# Nanobody swaps against a RelE/ParE family toxin

Target, a type II toxin-antitoxin system RelE/ParE family toxin from the Terrabacteria group: MYEIIFYDTADGKCPVQDFLDSLDSKFLAKTLRTIDLLETNGPLLREPYSKPLENGIFELRTKHGSDINRVFYFFIIGQKIILTNGIIKKTNKTPKSAIDLAKKYKTDYEWRHRNEQL

Starting nanobody (VHH): QVQLVESGGGLVQAGASLRLSCAASGSGLSSPINVMGWYRQAPGKQRELVAAIASAGDKTNYADSVKGRFTISRDRAKNMVYLQMNSLKPEDTAVYYCNFLGLTRYYVVDSWGQGTQVTVSS

Computed backbone of the complex, before any changes:
Amino acid sequence: MYEIIFYDTADGKCPVQDFLDSLDSKFLAKTLRTIDLLETNGPLLREPYSKPLENGIFELRTKHGSDINRVFYFFIIGQKIILTNGIIKKTNKTPKSAIDLAKKYKTDYEWRHRNEQL
Amino acid sequence: QVQLVESGGGLVQAGASLRLSCAASGSGLSSPINVMGWYRQAPGKQRELVAAIASAGDKTNYADSVKGRFTISRDRAKNMVYLQMNSLKPEDTAVYYCNFLGLTRYYVVDSWGQGTQVTVSS
Repeated sequence: MYEIIFYDTADGKCPVQDFLDSLDSKFLAKTLRTIDLLETNGPLLREPYSKPLENGIFELRTKHGSDINRVFYFFIIGQKIILTNGIIKKTNKTPKSAIDLAKKYKTDYEWRHRNEQL
Repeated sequence: QVQLVESGGGLVQAGASLRLSCAASGSGLSSPINVMGWYRQAPGKQRELVAAIASAGDKTNYADSVKGRFTISRDRAKNMVYLQMNSLKPEDTAVYYCNFLGLTRYYVVDSWGQGTQVTVSS
């Protein structure tokens, strides 16, 4: 079992929570069950649910009809998963801007939490 | 750790109404992201979503077969979720289950009630 952690910006915003709050109830339910699979399986989770991207960023994929949402995440020491942000796109290709944002959030998280690993 | 207790099921005639209630309790209820829902399972069938209500803005969703007849609502202060079922049909006969699905800042909570039987006679 992995611990699920939300990334928060320095000014107190939570992009992944804002994203999840934007989903309709059925899509949210499916997304939460997909996150449950991630919690249970951690790095063993595979396609169609999870795909590695770059710089240690992964995407978690949930389908609902013709829409696919993607929640980006990375691992840290201690069996912990940090959820950074999410998007909905109809295409199978993840936008570069969303990946770049996840990388920015990962860097910010690692810097601000650099003294908590002990 | 969310506990759910359903009530309000019973035997009714076609065209009647019923109101199901789900009382929620436990530590997981404070999840910042959650969805509560009603599911049903008829004999020999798979469990299916009937209606769901999300934490943000009380956004709702319904199965096509119940749209316009059933209404899901919640009372956040009392930790209650309701399903108002109007114009009941024999095909609505099933065990109805309440579900709480939440994401805490640490883990997912997926809790089910014991179910309440709804039987609609023709």

The site lay mostly along the target's helical stretch from Gln17 to Glu39, together with a strand from Glu3 to Phe6. It combined hydrophobic side chains (Ile4, Phe6, Leu20, Leu28, Leu32, Ile35) with charged ones (Glu3, Asp8, Asp21, Lys26, Arg33, Asp36, Glu39). The nanobody's CDR1 reached the hydrophobic surface, CDR2 faced target residues Asp21 to Lys26, and CDR3 spanned the strand and the helix around Leu32. Numbering is sequential along each chain and follows no antibody scheme.

All structures and binding effects described here were computed, and none were measured. Swaps always refer to nanobody residues, and each trial was built on, and compared with, the best design so far.

## Trial 1

With Ala54Ser + Thr104Arg + Tyr106Asp, the modelled interface deteriorated sharply, and the starting design was kept. Tyr106 had rested against target Glu3 and formed a backbone-to-backbone hydrogen bond with Ile4. Asp106 lost both and put a negative charge near Glu3, a likely source of repulsion. Ser54 only grazed target Ser25, and Arg104 found no lasting partner. No single swap could be assigned the blame.

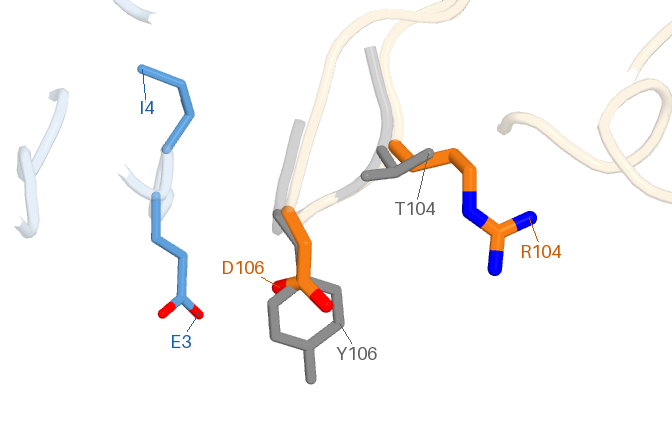
Tyr106Asp and Thr104Arg with target Glu3 and Ile4, showing old side chains in gray, new ones in orange and target residues in blue. Here and below, any dashes link polar atoms that lie close in one sampled model; the text goes by what most predictions agree on, which may be fewer bonds.

## Trial 2

Tyr106Ile improved the modelled interface and was carried forward. Like tyrosine, isoleucine lay against target Glu3 and made the backbone hydrogen bond with Ile4, so the contacts did not explain the gain. Beta-branched residues favor an extended backbone, which may have suited pairing with the target's strand.

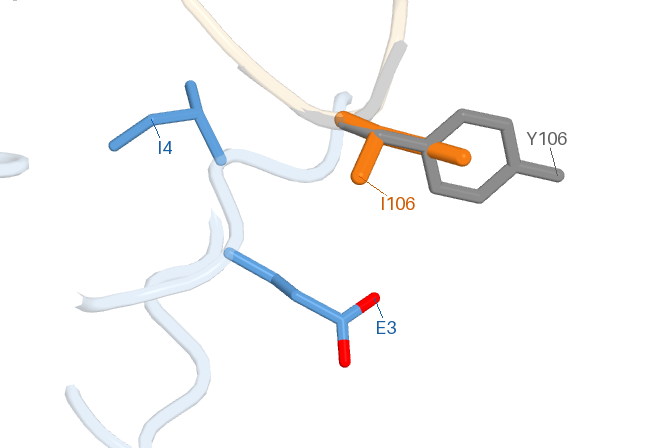
Tyr106Ile beside target Glu3 and Ile4.

## Trial 3

Lys59Leu made the modelled interface deteriorate and was dropped. Lysine had donated hydrogen bonds to the backbone of target Asp21 and Ser22. Leucine's side chain has no donor, and it merely brushed target Leu23, Asp24 and Ser25. The lost polar contacts were the likely cost.

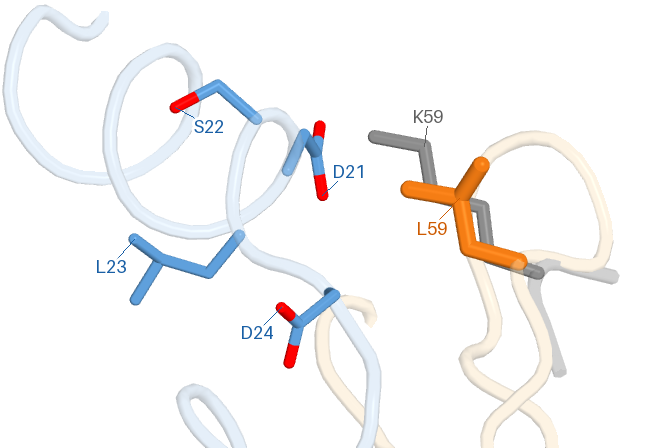
Lys59Leu with target Asp21, Ser22, Leu23 and Asp24.

## Trial 4

The modelled interface deteriorated greatly with Leu103Met. Methionine reached the same target residues as leucine (Ile4, Phe6, Leu32 and Ile35), although binder Ile33 lost contact with target Leu32. That small difference hardly explained so large an effect. Possibly the longer, more flexible chain fitted this hydrophobic patch less snugly.

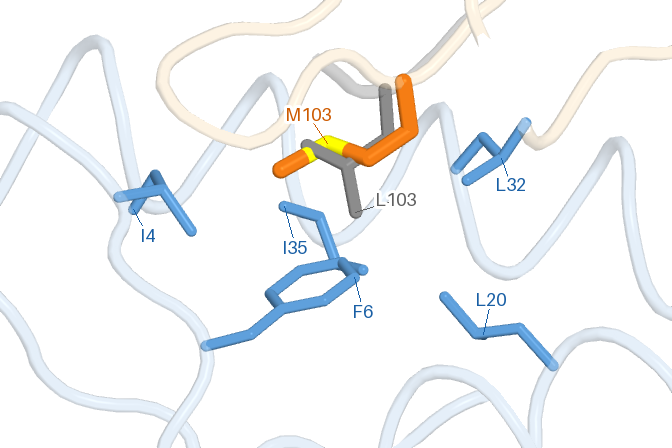
Leu103Met among target Ile4, Phe6, Leu20, Leu32 and Ile35.

## Trial 5

Ile106Val left the modelled interface about the same, so Ile106 stayed. Valine, also beta-branched, preserved the contact with target Glu3 and the backbone bond with Ile4. Isoleucine's extra carbon apparently added little.

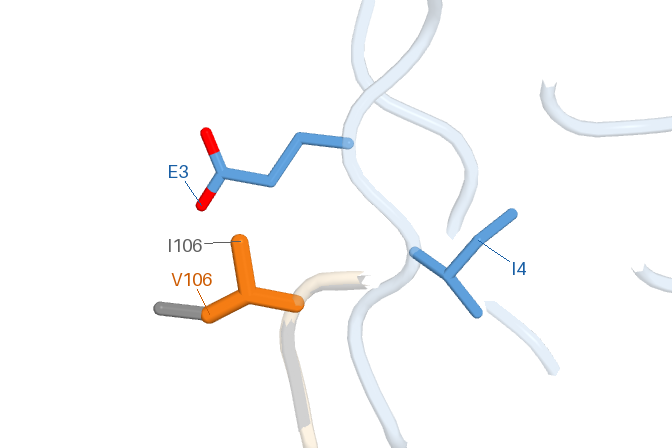
Ile106Val next to target Glu3 and Ile4.

## Trial 6

Ile33Leu + Tyr107Gln + Val108Phe caused a large deterioration of the modelled interface. Leu33 still met target Leu20 and Leu28, but no longer Phe6, Gln17 or Leu32. Phe108 gained target Leu32 while losing Ile35 and the hydrogen bond to Glu39, and Gln107 gave up contacts that were already faint. The backbone bond between binder Ile106 and target Ile4 also disappeared, suggesting that the swaps together had displaced CDR3.

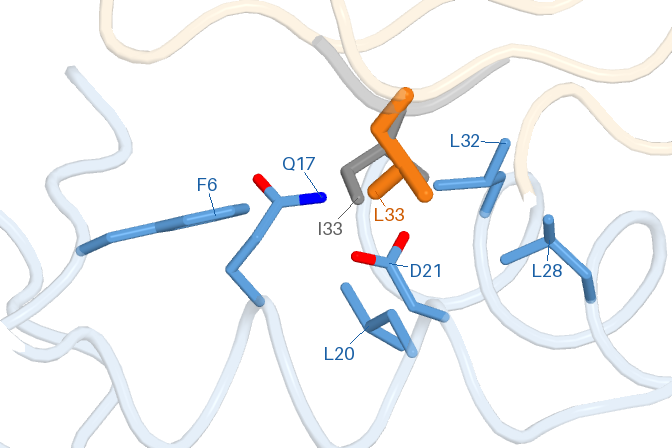
Ile33Leu with target Phe6, Gln17, Leu20, Leu28 and Leu32.

## Trial 7

After Leu101Ile, the modelled interface was essentially unchanged, and leucine was retained. Both isomers sat against target Ala29, Leu32 and Arg33, so this part of the helix seemed to accept either branching pattern. Binder Val35 lost contact with target Ser25 at no evident cost.

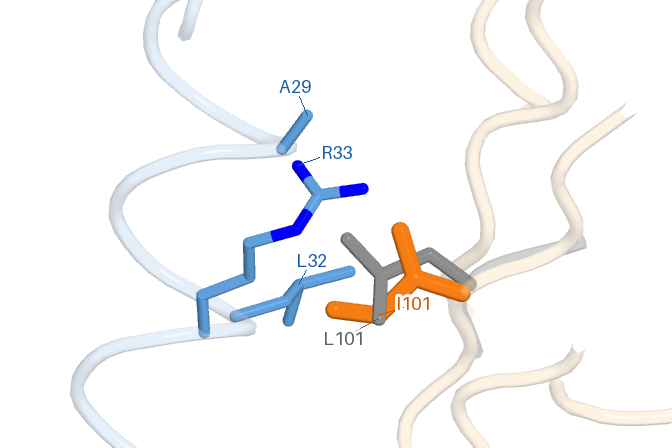
Leu101Ile facing target Ala29, Leu32 and Arg33.

## Trial 8

Met36Phe + Lys59Arg + Tyr107Phe made no clear difference to the modelled interface and was not adopted. Arg59 hydrogen-bonded to the backbone of target Asp21 and Leu23, where lysine had used Asp21 and Ser22, so it plausibly filled the same role. Binder position 36 had no persistent target contact with either residue, and position 107 still only skimmed target Ile4 and Glu39.

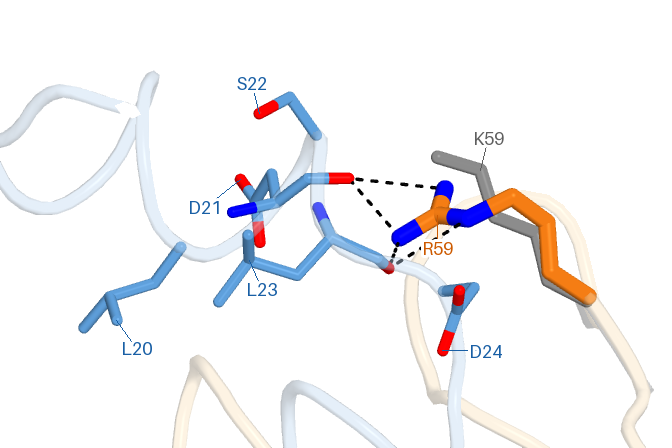
Lys59Arg alongside target residues Leu20 to Asp24.

## Trial 9

With Ala56Pro, the modelled interface deteriorated severely. Proline kept alanine's contact with target Asp21, but binder Lys59 lost its bond to the backbone of target Ser22, and binder Val35 parted from target Ser25. Proline restricts the backbone and lacks an amide hydrogen, so it may have distorted CDR2.

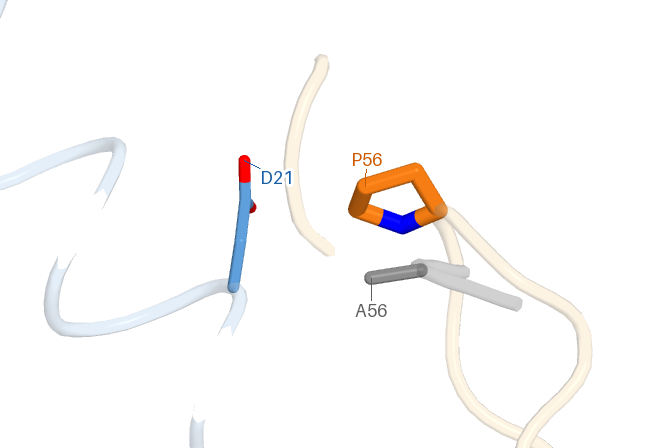
Ala56Pro near target Asp21.

## Trial 10

Val108Met led to a steep deterioration of the modelled interface. Methionine kept valine's contacts with target Ile35 and Asp36 and its backbone hydrogen bond to Glu39, and added packing against Leu32 and Glu39. Elsewhere, binder Arg105 gained a hydrogen bond to target Gln17, while binder Val35 lost target Leu28. The contacts gave no clear reason for the result, though the longer side chain may have crowded the helix.

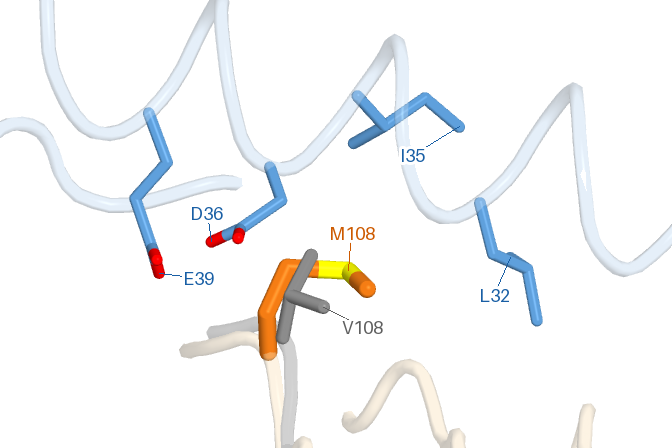
Val108Met with target Leu32, Ile35, Asp36 and Glu39.

## Trial 11

The modelled interface deteriorated heavily under Ile53Val + Gly102Arg + Arg105Tyr. Arg105 had lain against target Phe6 and formed a salt bridge with Asp8, and tyrosine did neither. Arg102 made no lasting contact, while Val53 stayed marginal. Binder Leu103 also lost target Ile4 and Ile35. Losing either the salt bridge or glycine's backbone freedom could have mattered, but the effects were not separated.

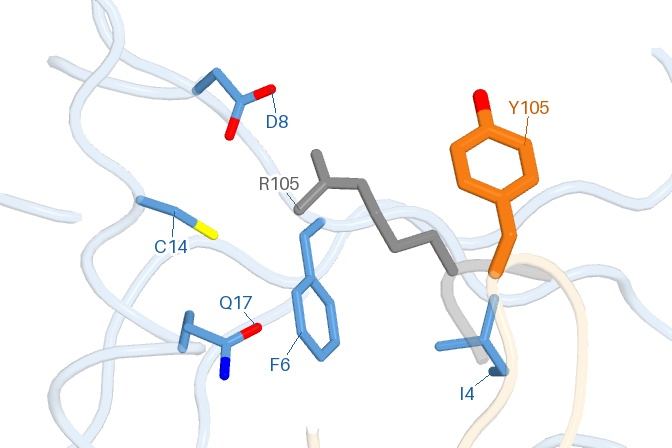
Arg105Tyr with target Ile4, Phe6, Asp8, Cys14 and Gln17.

## Trial 12

Ala54Lys caused the modelled interface to deteriorate. Lysine kept alanine's contact with target Ser25, reached Leu28 and hydrogen-bonded to the backbone of Asp21 and Leu23. However, binder Ala56 and Lys59 lost their interactions with target Asp21, and binder Ile33 lost target Phe6. The new lysine seemed to compete for a spot that its neighbors already occupied.

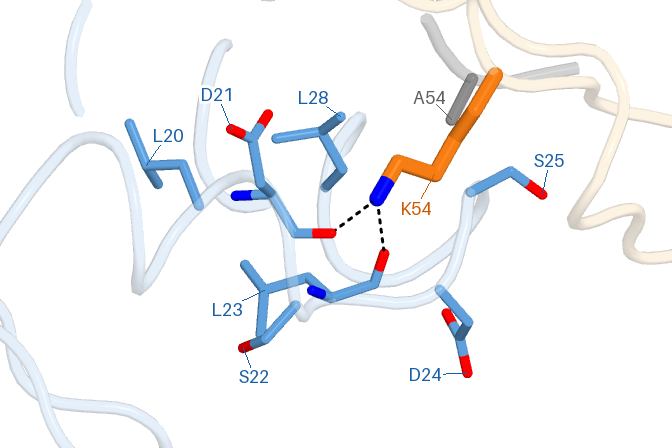
Ala54Lys with target residues Leu20 to Ser25 and Leu28.

## Trial 13

Val108Phe on its own made the modelled interface deteriorate sharply. As in trial 6, phenylalanine met target Leu32 and Asp36 but gave up Ile35 and the hydrogen bond to Glu39. Binder Val35, Leu101 and Leu103 lost target Leu28, Leu32 and Ile4, respectively. This swap therefore sufficed for a large loss and, taken with methionine's result, suggested limited room at position 108.

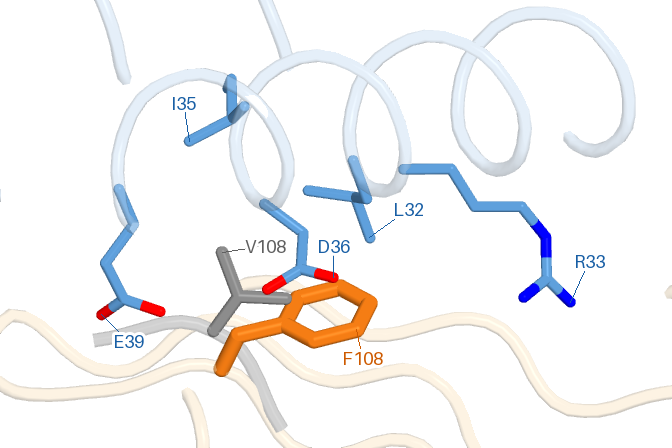
Val108Phe facing target Leu32, Arg33, Ile35, Asp36 and Glu39.

## Trial 14

Thr60Ile + Asn61Gln + Leu103Phe brought a large deterioration of the modelled interface. Gln61 extended asparagine's contacts with new hydrogen bonds along target Asp24 to Lys26, while Ile60 remained peripheral. Phe103 held target Ile4 and Phe6 but lost Leu32 and Ile35, and binder Val35 lost target Ser25 and Leu28. Poorer hydrophobic packing may have outweighed the polar gains, although none of these swaps was tried alone.

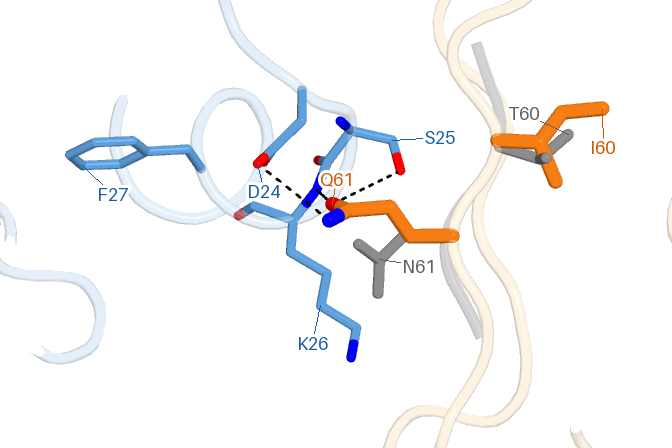
Asn61Gln and Thr60Ile with target Asp24, Ser25, Lys26 and Phe27.

## Trial 15

With Leu103Gln, the modelled interface deteriorated greatly. Glutamine retained target Phe6 and Leu32 but lost Ile4 and Ile35, and its polar amide was probably ill suited to these surroundings. Since nonpolar methionine had also fared badly, leucine's shape appeared to matter as well as its hydrophobicity.

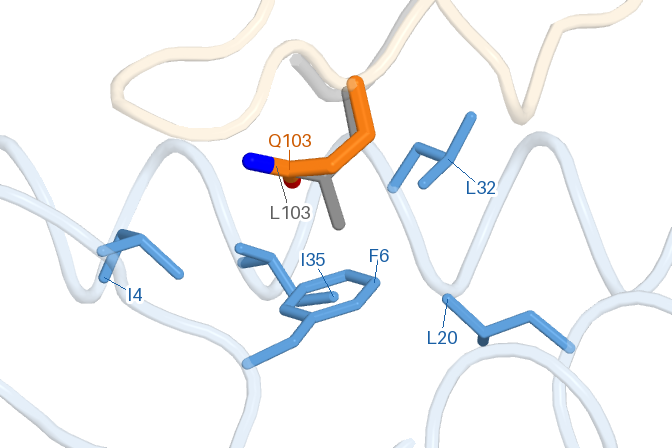
Leu103Gln among target Ile4, Phe6, Leu20, Leu32 and Ile35.

## Trial 16

Asn34Lys + Ala52Leu + Ile106Arg improved the modelled interface, and all three swaps entered the best design so far. Arg106 kept the packing against target Glu3 and the backbone bond with Ile4, and added a salt bridge to Glu3. Leu52 traded alanine's backbone hydrogen bond to target Ser25 for packing against Ser25 and Lys26. Lys34, like asparagine, only grazed target Leu28. Charge pairing and fuller packing were both plausible contributors, but neither was isolated.

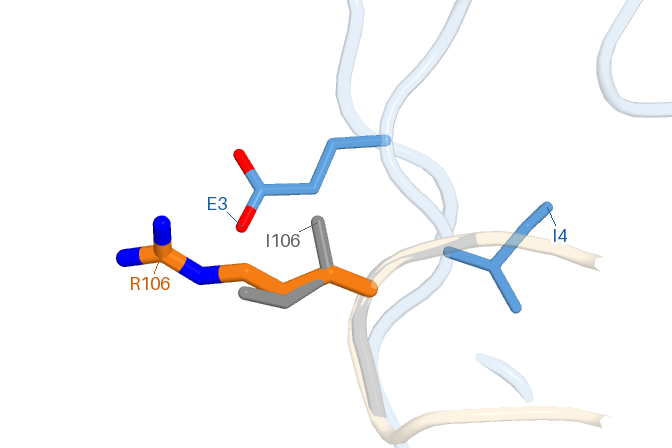
Ile106Arg beside target Glu3 and Ile4.

## Trial 17

Arg106Asn left the modelled interface much as it was, so arginine stayed. Asparagine replaced the salt bridge and packing at target Glu3 with a hydrogen bond, while the backbone bond with Ile4 persisted. The salt bridge thus seemed dispensable, which argued against crediting it alone for the previous gain.

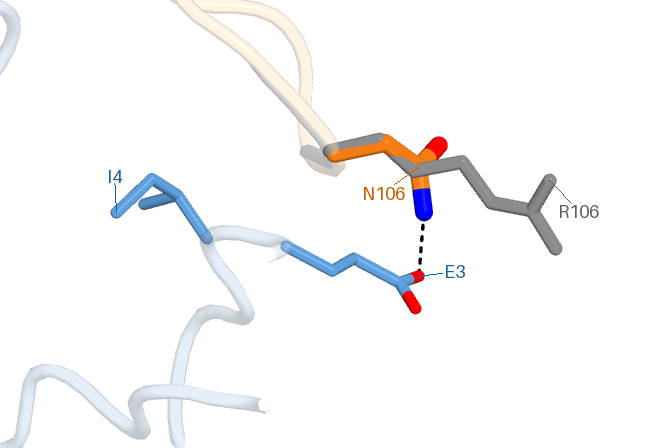
Arg106Asn next to target Glu3 and Ile4.

## Trial 18

The modelled interface deteriorated with Lys59Phe, and lysine was kept. The ring lay against target Leu23 and Asp24 but could not reproduce lysine's hydrogen bonds to the backbone of Asp21, Ser22 and Leu23. As with leucine, nonpolar contact appeared a poor substitute for a donor.

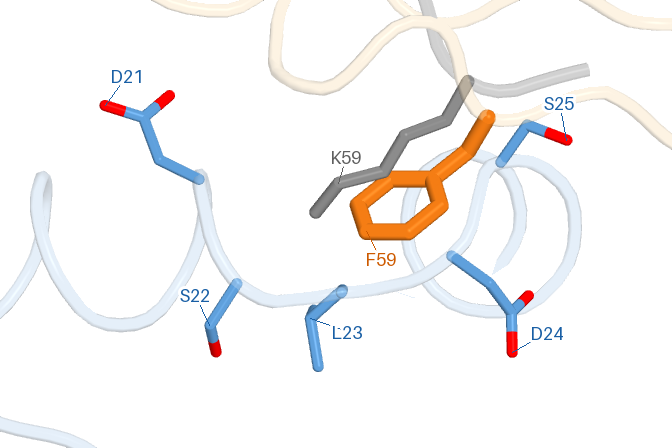
Lys59Phe alongside target residues Asp21 to Ser25.

## The final design

The best design overall came from trial 16. It carried Asn34Lys + Ala52Leu + Tyr106Arg relative to the start, and its modelled interface was improved and confidently predicted.

Final nanobody: QVQLVESGGGLVQAGASLRLSCAASGSGLSSPIKVMGWYRQAPGKQRELVALIASAGDKTNYADSVKGRFTISRDRAKNMVYLQMNSLKPEDTAVYYCNFLGLTRRYVVDSWGQGTQVTVSS

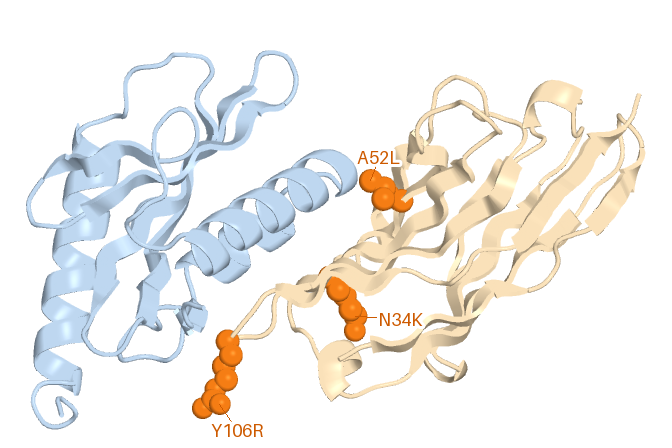
The final complex, with the target in pale blue, the binder in pale orange and side chains that differ from the start as orange spheres.

## What this target wants from a binder

The predictions favored compact, branched aliphatic side chains over the target's hydrophobic surface, supplied by binder Ile33, Leu101, Leu103 and Val108. Leu103, bridging the strand and helix, tolerated neither methionine nor glutamine, and Val108 tolerated neither larger replacement. Position 101 accepted isoleucine, while Ile33 was changed only in combination.

Around this core, they favored a long hydrogen-bond donor, lysine or probably arginine, at binder position 59, facing the target backbone from Asp21 to Leu23. Binder position 106 accommodated isoleucine, valine, arginine or asparagine, each paired through its backbone with target Ile4. The best design also retained binder Arg105 against target Phe6 and Asp8, and binder Tyr39, Asn99 and Asp110 as polar partners for target Arg33, though those three were never varied. Binder Leu52 covered target Ser25 and Lys26 as part of a favorable combination.

The predictions argued against bulk at binder position 108, nonpolar residues at 59, lysine at 54, proline at 56 and, less certainly, an acidic residue facing target Glu3. Swaps that added contacts often fared worse when established packing was lost elsewhere.